# Antibody variants against a Cyclobacterium MerR family regulator

Target, a MerR family transcriptional regulator from Cyclobacterium: MNNLSEEHVSLEQFCRSCNIESTFVYSLAEQDLCEIIIIEEKTYVLQEDLALLERLSRLHYDMEINMEGLYAIAHLQEKIESLKEEVRSLSRKLDRHQ

Starting antibody Fv: VH: QVQLQESGPGLVKPSETLSLTCTVSGFSVFGNRWHWVRQAPGKGLEWLGVIRRFHKTTYNTPFTSRLTISVDTSKNQFSLKLSSVTAADTAVYYCARLMRDGDDHWGQGTLVTVSS VL: EIVLTQSPDFQSVTPKEKVTITCRASQSVAKLLHWYQQKPDQSPKLLIKHASTLESGIPSRFSGSGSGTDFTLTINSLEAEDAATYYCQQDKYWPYTFGQGTKLEIK

The predicted pose of the binder on its target:
Amino acid sequence: MNNLSEEHVSLEQFCRSCNIESTFVYSLAEQDLCEIIIIEEKTYVLQEDLALLERLSRLHYDMEINMEGLYAIAHLQEKIESLKEEVRSLSRKLDRHQ
Amino acid sequence: QVQLQESGPGLVKPSETLSLTCTVSGFSVFGNRWHWVRQAPGKGLEWLGVIRRFHKTTYNTPFTSRLTISVDTSKNQFSLKLSSVTAADTAVYYCARLMRDGDDHWGQGTLVTVSS
Amino acid sequence: EIVLTQSPDFQSVTPKEKVTITCRASQSVAKLLHWYQQKPDQSPKLLIKHASTLESGIPSRFSGSGSGTDFTLTINSLEAEDAATYYCQQDKYWPYTFGQGTKLEIK
Repeated sequence: MNNLSEEHVSLEQFCRSCNIESTFVYSLAEQDLCEIIIIEEKTYVLQEDLALLERLSRLHYDMEINMEGLYAIAHLQEKIESLKEEVRSLSRKLDRHQ
Repeated sequence: QVQLQESGPGLVKPSETLSLTCTVSGFSVFGNRWHWVRQAPGKGLEWLGVIRRFHKTTYNTPFTSRLTISVDTSKNQFSLKLSSVTAADTAVYYCARLMRDGDDHWGQGTLVTVSS
Repeated sequence: EIVLTQSPDFQSVTPKEKVTITCRASQSVAKLLHWYQQKPDQSPKLLIKHASTLESGIPSRFSGSGSGTDFTLTINSLEAEDAATYYCQQDKYWPYTFGQGTKLEIK
């Protein structure tokens, strides 16, 4: 029905449910790996970031990958998505004949 | 510090594709949200779309079939392609970083005229 | 999509007076309503975010209030430099939408 642009979840609630330190999420935000939203002095994270946050937390807490490693992994994932979009774009051009 | 600069042809023929590039300096396009907004002469602001991390895009409804926004992290750029243009697409086009946790950043805008 | 309706469309004002501009949303956008200023031949400039939070570097004479569907931008003592067009913008729902604009001129 309504197409929410910024579905968001309480940072505190998310951290509690996933057993994550909120300071870890703030560290990710400093590296542009997620976004923290403050509305009326309450803190939130984007719902679209939850899967990534959960994955990064497992890499950090369970596999002991440091922030530099997490940044590299996320950057490489972005590069992969960029290449996938380039392939889709070229495929569309090829289908149009040119 | 952060600067956005639109570039591309100022004149496009009807039925062709309008193509613009926004070059970002002082900040990485990686992991950020990048918007396109336009303004027809004498008219208000119209949001076109956004590209987010991992190339997730959302387009304004009238443009879903004609608009493509993409990002190139190696050049630190993002771009807009609008196909099948008409005179109604004549506008100043802005690239922008619309904020959540700091200041907005907008390019200076570039006028694109669609004319035979 | 969310329609934002501003009032008035145009206002000619005397310096030092208080100016009030309203924005009404077609459905609730909570506090996800922002105010922009645009001077001729310039890019829009963010004034107020989240209905009432003053953006860094914006004079304290600007203030915003409201929640849900009814929002107000106030300029408490108009300066000559405040002559511009003002837009409200919501980002709670896709697509993002702008109000139609309110043009302020100096008498």

HC and LC mark the antibody's heavy and light chains. Numbering is sequential along each chain rather than by an antibody scheme.

The site mixes acidic and hydrophobic residues. In the starting model, CDR-H1 and CDR-H2 meet a target loop carrying L33 and E35, and helices carrying E48, D49, L52 and E78. CDR-L3 lies along the target's N-terminal segment, and CDR-H3 reaches target E6 and E35.

All structures and outcomes here are computed predictions, not measurements.

## Trial 1: LC K92Y

Before LC K92Y goes on the order sheet, does it hurt binding?

Prediction: No, it is essentially neutral. This CDR-L3 residue packs against target L4 and hydrogen-bonds through its backbone to target S5, whether lysine or tyrosine. The starting design remains the best so far.

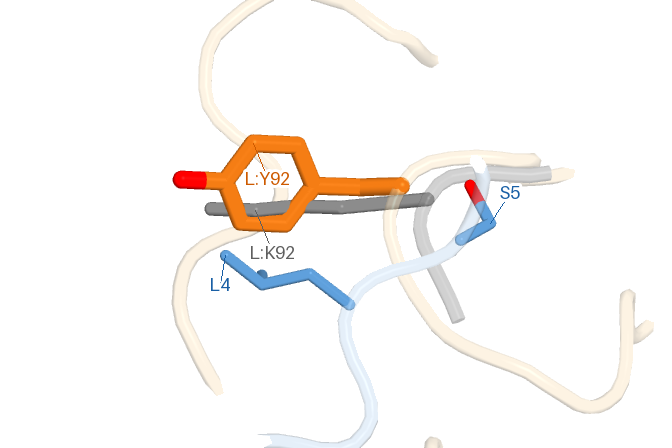
LC K92Y beside target L4 and S5, with the old side chain gray, the new one orange and target residues blue. Dashes in these pictures mark polar contacts in a single prediction; only those that persist from model to model count as bonds in the text.

## Trial 2: LC K92E

Would the LC K92E variant be a stronger or a weaker candidate?

Prediction: Neither; it seems equivalent. The contacts with target L4 and S5 survive charge reversal, probably because the hydrogen bonds use the antibody's backbone. HC R33 gains a salt bridge to target E48 without evident benefit, and the replacement is not kept.

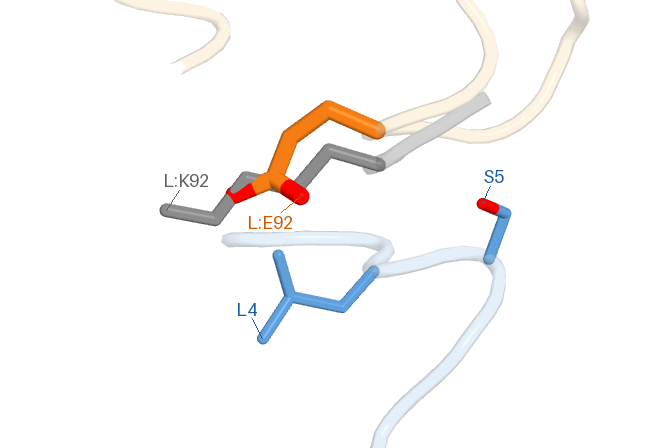
LC K92E beside target L4 and S5.

## Trial 3: HC R53V

Does the HC R53V variant bind less or more avidly than the best design so far?

Prediction: Far less avidly. In CDR-H2, the arginine forms a salt bridge with target D49, rests against target L33 and hydrogen-bonds to its backbone. Valine is short and cannot supply those polar interactions, which may be why the antibody is no longer placed reliably. Arginine stays.

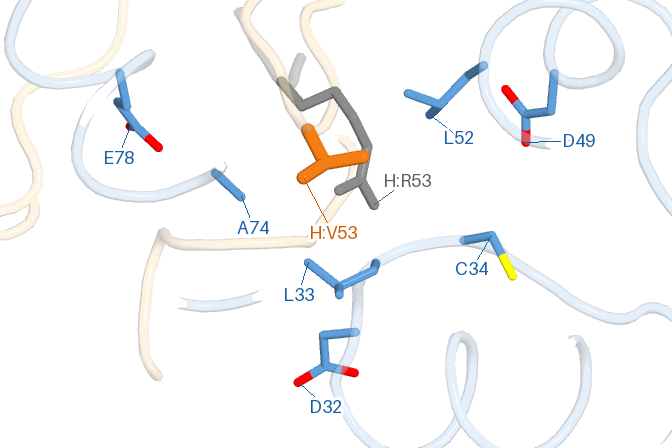
HC R53V with target L33, D49 and L52.

## Trial 4: LC A30E

Will the target be bound less tightly after LC A30E?

Prediction: No, more tightly. Neither alanine nor glutamate at this CDR-L1 position touches the target consistently, so the contacts do not explain the gain. LC A30E is carried forward.

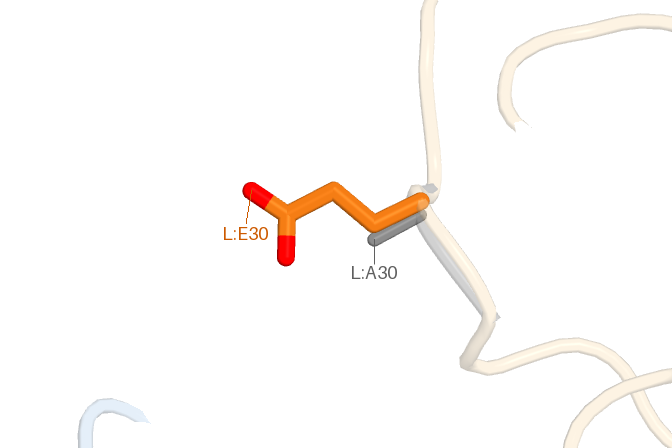
LC A30E, with no target residue close enough to be drawn.

## Trial 5: HC N32Y and HC R53N

Is HC N32Y with HC R53N harmful or helpful?

Prediction: Very harmful, apparently. Beforehand, HC N32 in CDR-H1 only grazes target D32, while HC R53 engages target L33, D49 and the D32 backbone. Afterward, the modelled complex is too uncertain to interpret. Losing the arginine is a plausible cause, though the tyrosine may contribute. Both replacements are dropped.

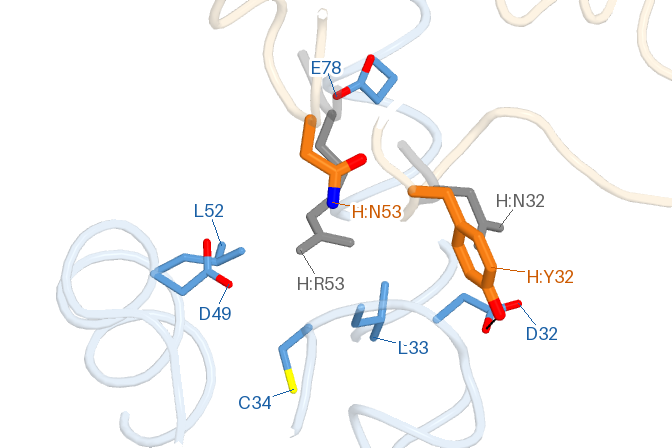
HC N32Y and HC R53N with target D32, L33 and D49.

## Trial 6: LC L32I and LC Y96A

How is binding affected by LC L32I with LC Y96A?

Prediction: Very negatively. LC L32 in CDR-L1 only brushes target E6 and I39, whereas LC Y96 in CDR-L3 lies against target S5 and hydrogen-bonds to E6. Alanine lacks both ring and hydroxyl, which could matter, but the variant has no dependable docking and neither replacement is tested alone. Neither is kept.

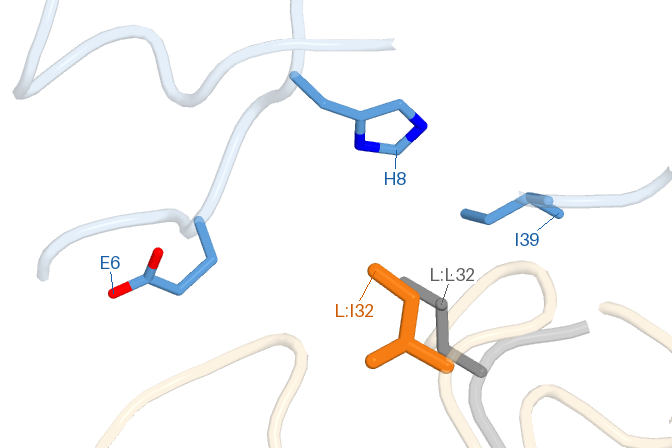
LC L32I with target E6, H8 and I39.

## Trial 7: HC G31E and LC Y96T

Before HC G31E and LC Y96T are ordered together, do they hurt binding?

Prediction: Yes, binding suffers greatly, and no trustworthy arrangement emerges. HC G31 in CDR-H1 sits just within reach of target D32, which might repel a glutamate. Threonine is probably too short to preserve the LC Y96 hydrogen bond to target E6. Either could be responsible, and both are set aside.

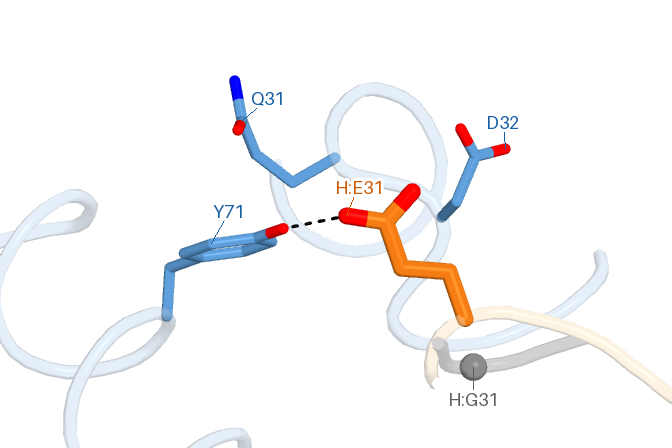
HC G31E with target Q31, D32 and Y71.

## Trial 8: HC R53Y

Would HC R53Y make a stronger or a weaker candidate?

Prediction: Much weaker, it seems, with the antibody's placement left uncertain. Tyrosine is large and can donate a hydrogen bond, but it cannot reproduce the salt bridge to target D49. Bulk alone appears insufficient, so arginine is retained.

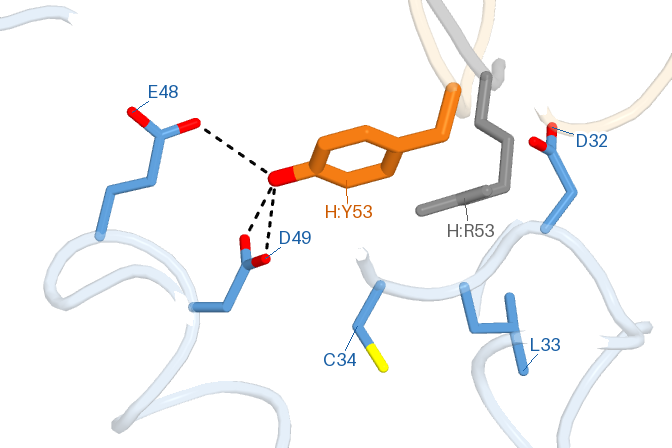
HC R53Y with target D32, L33 and D49, the old binder laid onto the new pose.

## Trial 9: HC M99K and LC D91H

Does the variant with HC M99K and LC D91H bind less or more avidly than the best design so far?

Prediction: More avidly. LC D91 in CDR-L3 holds a negative charge near target E6; histidine removes it and keeps the backbone hydrogen bond to target S5. HC position 99 in CDR-H3 makes no lasting contact before or after, though lysine adds positive charge against an acidic site.

Elsewhere, HC R33 trades target E6 and E35 for E48 and the S5 backbone, and LC K31 loses its salt bridge to target E40. Better charge matching may underlie the gain, but neither replacement can be credited alone. Both are carried forward.

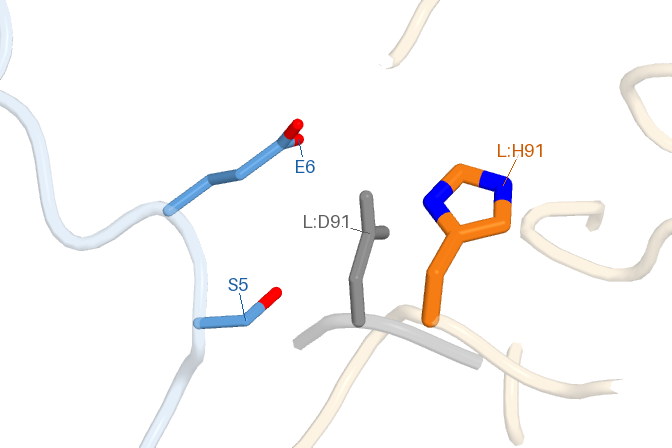
LC D91H beside target S5 and E6.

## Trial 10: HC R53G

Will the target be held less tightly after HC R53G?

Prediction: Yes, far less tightly. Glycine gives up the contacts with target D32, L33 and D49 and merely skims E78. New contacts elsewhere, including HC F30 against target Y71, do not compensate. Arginine's combination of reach and charge again seems important, and it stays.

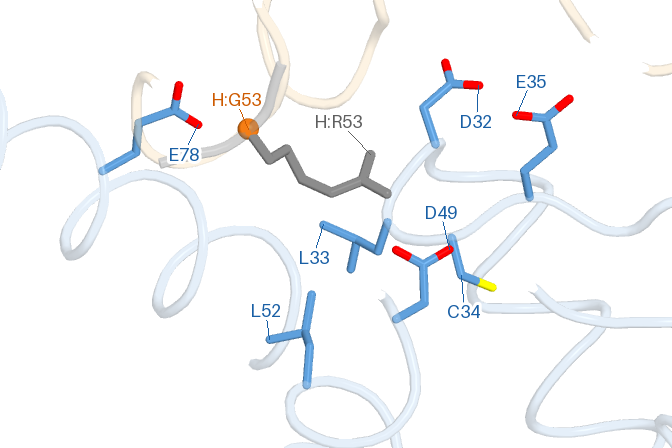
HC R53G with target D32, L33, D49 and E78.

## Trial 11: LC H91S

Is LC H91S harmful or helpful?

Prediction: Neither, apparently. Serine keeps the backbone hydrogen bond to target S5 and adds packing and hydrogen bonding with target E6. Meanwhile, HC R100 loses its hold on target E6 and I37, so gains and losses may cancel. Histidine is retained, although another nonacidic residue seems to serve equally well.

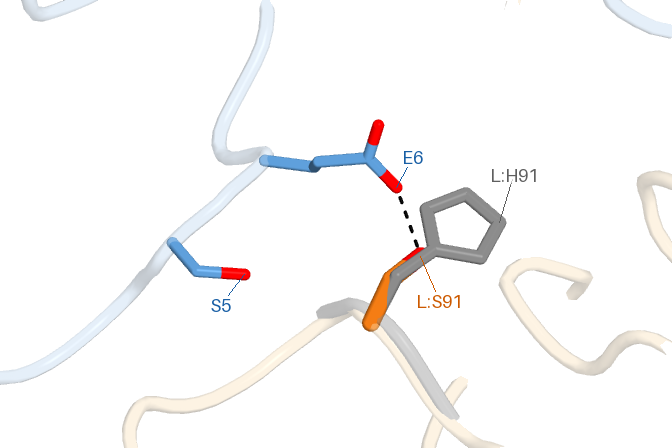
LC H91S with target S5 and E6, the old binder laid onto the new pose.

## Trial 12: HC F30L and LC W94Y

How is binding affected by HC F30L with LC W94Y?

Prediction: Negatively. HC F30 in CDR-H1 nestles against target L33, A74, H75 and E78, while leucine reaches only E78 and K79. In CDR-L3, LC Y94 keeps the backbone hydrogen bond to target N3 but stops packing against it. HC R53 and HC F54 also lose packing with target L33 and L52, respectively. The smaller side chains may fill the interface less well, though their effects cannot be separated. Neither is adopted.

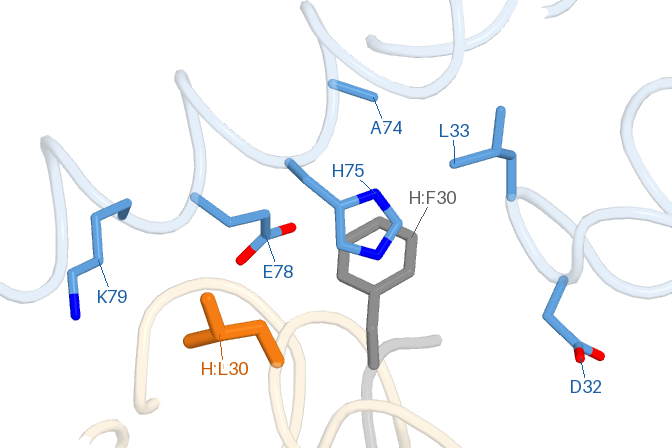
HC F30L with target L33, A74, H75, E78 and K79.

## Trial 13: HC R52S

Before HC R52S joins an order, does it hurt binding?

Prediction: Yes, binding suffers. This CDR-H2 arginine forms a salt bridge with target E48, whereas the short, neutral serine finds no stable partner. HC R33 picks up salt bridges to target E35 and D49, but they seem not to cover the loss. Arginine is kept.

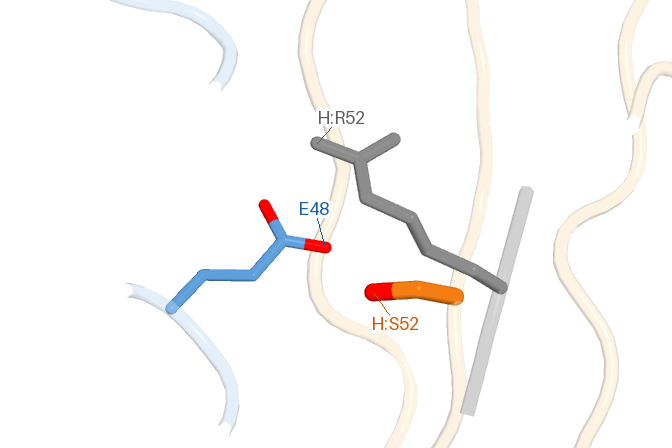
HC R52S beside target E48.

## Trial 14: HC R33S and HC R52H

Would HC R33S with HC R52H give a stronger or a weaker candidate?

Prediction: Weaker, it seems. Both arginines, from CDR-H1 and CDR-H2, pair with target E48, and neither new residue maintains a contact. Serine is neutral and histidine mostly so, making lost charge pairing a likely cause. The share due to each is unknown, and both are dropped.

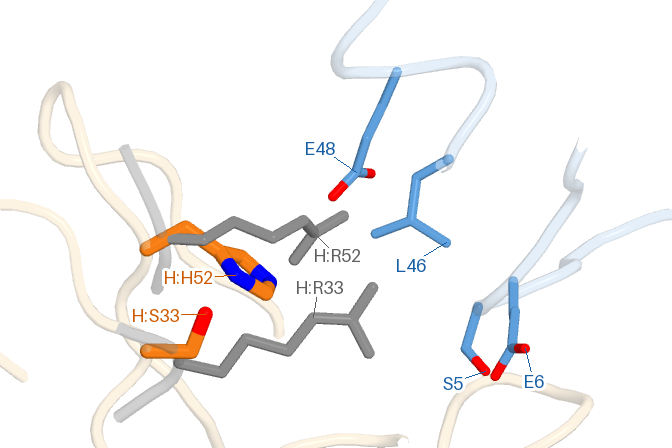
HC R33S and HC R52H with target S5, E6 and E48.

## Trial 15: HC F54Y

Does the HC F54Y variant bind less or more avidly than the best design so far?

Prediction: Less avidly. This CDR-H2 phenylalanine lies among target L52, Q77, E78 and E81. Tyrosine gains a hydrogen bond to target R55 but packs only against E81, and neighboring HC R53 shifts its packing from target L33 to L52. In this background, accommodating the hydroxyl may disturb the loop's fit. Phenylalanine stays.

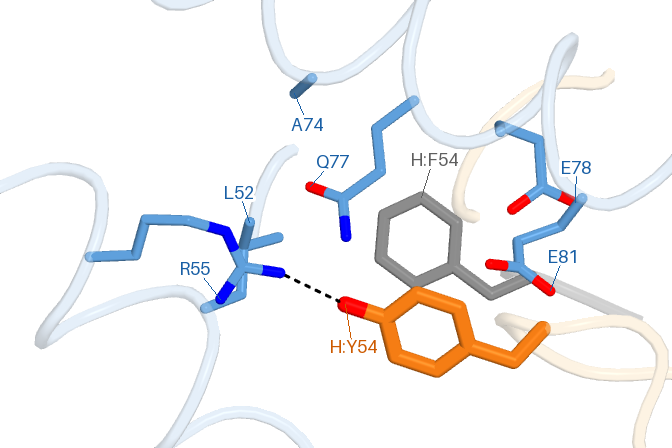
HC F54Y with target L52, R55, E78 and E81.

## Trial 16: HC R100K

Will the target be bound less tightly after HC R100K?

Prediction: No, more tightly. Lysine preserves this CDR-H3 position's salt bridge to target E6 and its packing with E6 and I37. It exchanges target I39 for L46 and adds a backbone hydrogen bond to target E35. HC F30 gains contact with target Y71 and HC N32 hydrogen-bonds to target D32, although some contacts with target L4 and S5 disappear. The slimmer cation may fit better against the target's strands. HC R100K is carried forward.

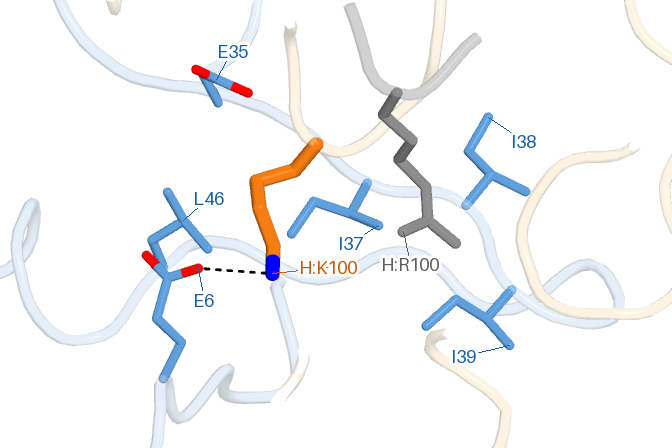
HC R100K with target E6, E35, I37, I39 and L46.

## Trial 17: HC R52H

Is HC R52H on its own harmful or helpful?

Prediction: Harmful, apparently. Histidine hardly reaches target E48, and the salt bridge is lost. With HC R33 still present, this supports the inference that HC position 52 needs its own long, positive side chain. The replacement is not kept.

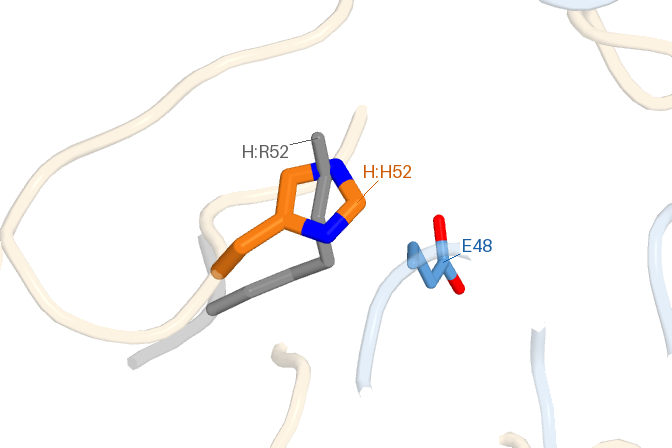
HC R52H beside target E48.

## Trial 18: HC F54Y

How is binding affected by HC F54Y now that HC K100 is in place?

Prediction: It isn't, really. Tyrosine packs against target E78 and E81 but loses L52, Q77 and the backbone hydrogen bond to E78. The same replacement is unfavorable in trial 15, so its cost appears to depend on the background, and the contacts do not clearly show why. Phenylalanine is retained.

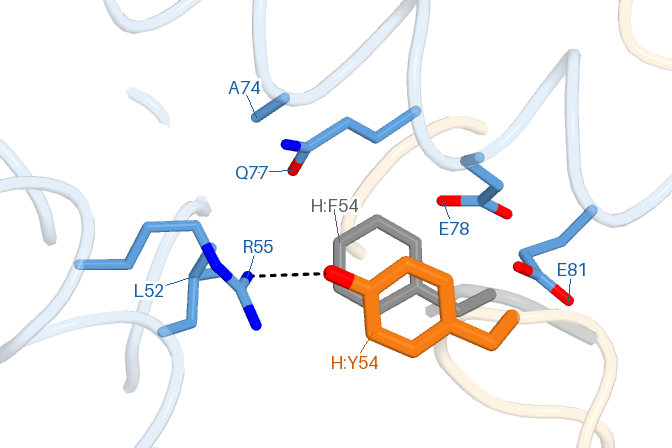
HC F54Y with target L52, Q77, E78 and E81.

## The best design overall

The trial 16 design carries LC A30E, LC D91H, HC M99K and HC R100K. It is predicted to bind far better than the start, and its interface is modelled with confidence.

Final sequence: VH: QVQLQESGPGLVKPSETLSLTCTVSGFSVFGNRWHWVRQAPGKGLEWLGVIRRFHKTTYNTPFTSRLTISVDTSKNQFSLKLSSVTAADTAVYYCARLKKDGDDHWGQGTLVTVSS VL: EIVLTQSPDFQSVTPKEKVTITCRASQSVEKLLHWYQQKPDQSPKLLIKHASTLESGIPSRFSGSGSGTDFTLTINSLEAEDAATYYCQQHKYWPYTFGQGTKLEIK

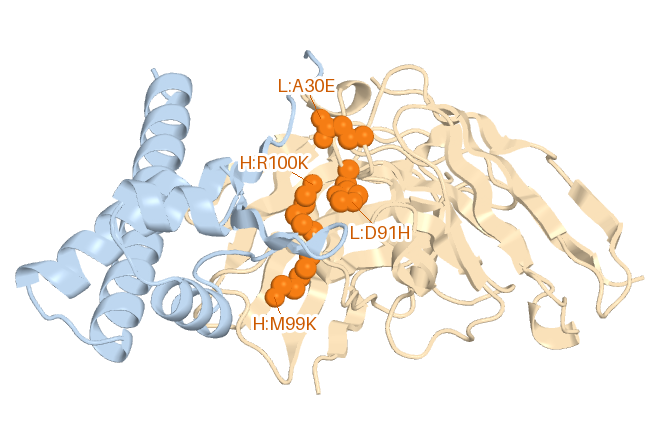
The whole final complex, with the target pale blue, the binder pale orange and side chains that differ from the start as orange spheres.

## What this target wants from a binder

The predictions favor long, positive side chains facing the target's acids. The clearest case is HC R53, which pairs with target D49 and hydrogen-bonds to the backbone of target D32 and L33. HC R52 and HC R33 converge on target E48. At HC position 100, facing target E6, lysine is preferred to arginine.

They also favor keeping the aromatic contacts: HC F30 and HC F54 against the helices, and LC W94 and LC Y96 along the N-terminal segment. Only HC F54 is tested alone, and tyrosine there is at best equivalent.

LC position 92 tolerates lysine, tyrosine or glutamate, and LC position 91 does equally well with histidine or serine. LC D91H and HC M99K are favored as a pair, with the lysine reaching target D32 in the final model. Glutamate is favored at LC position 30 without a direct contact, so added positive charge is not the only route to a predicted gain.

The predictions argue against neutral residues at HC positions 52 and 53 and, more tentatively, against shrinking the interface aromatics or placing an acid directly beside target E6 or D32.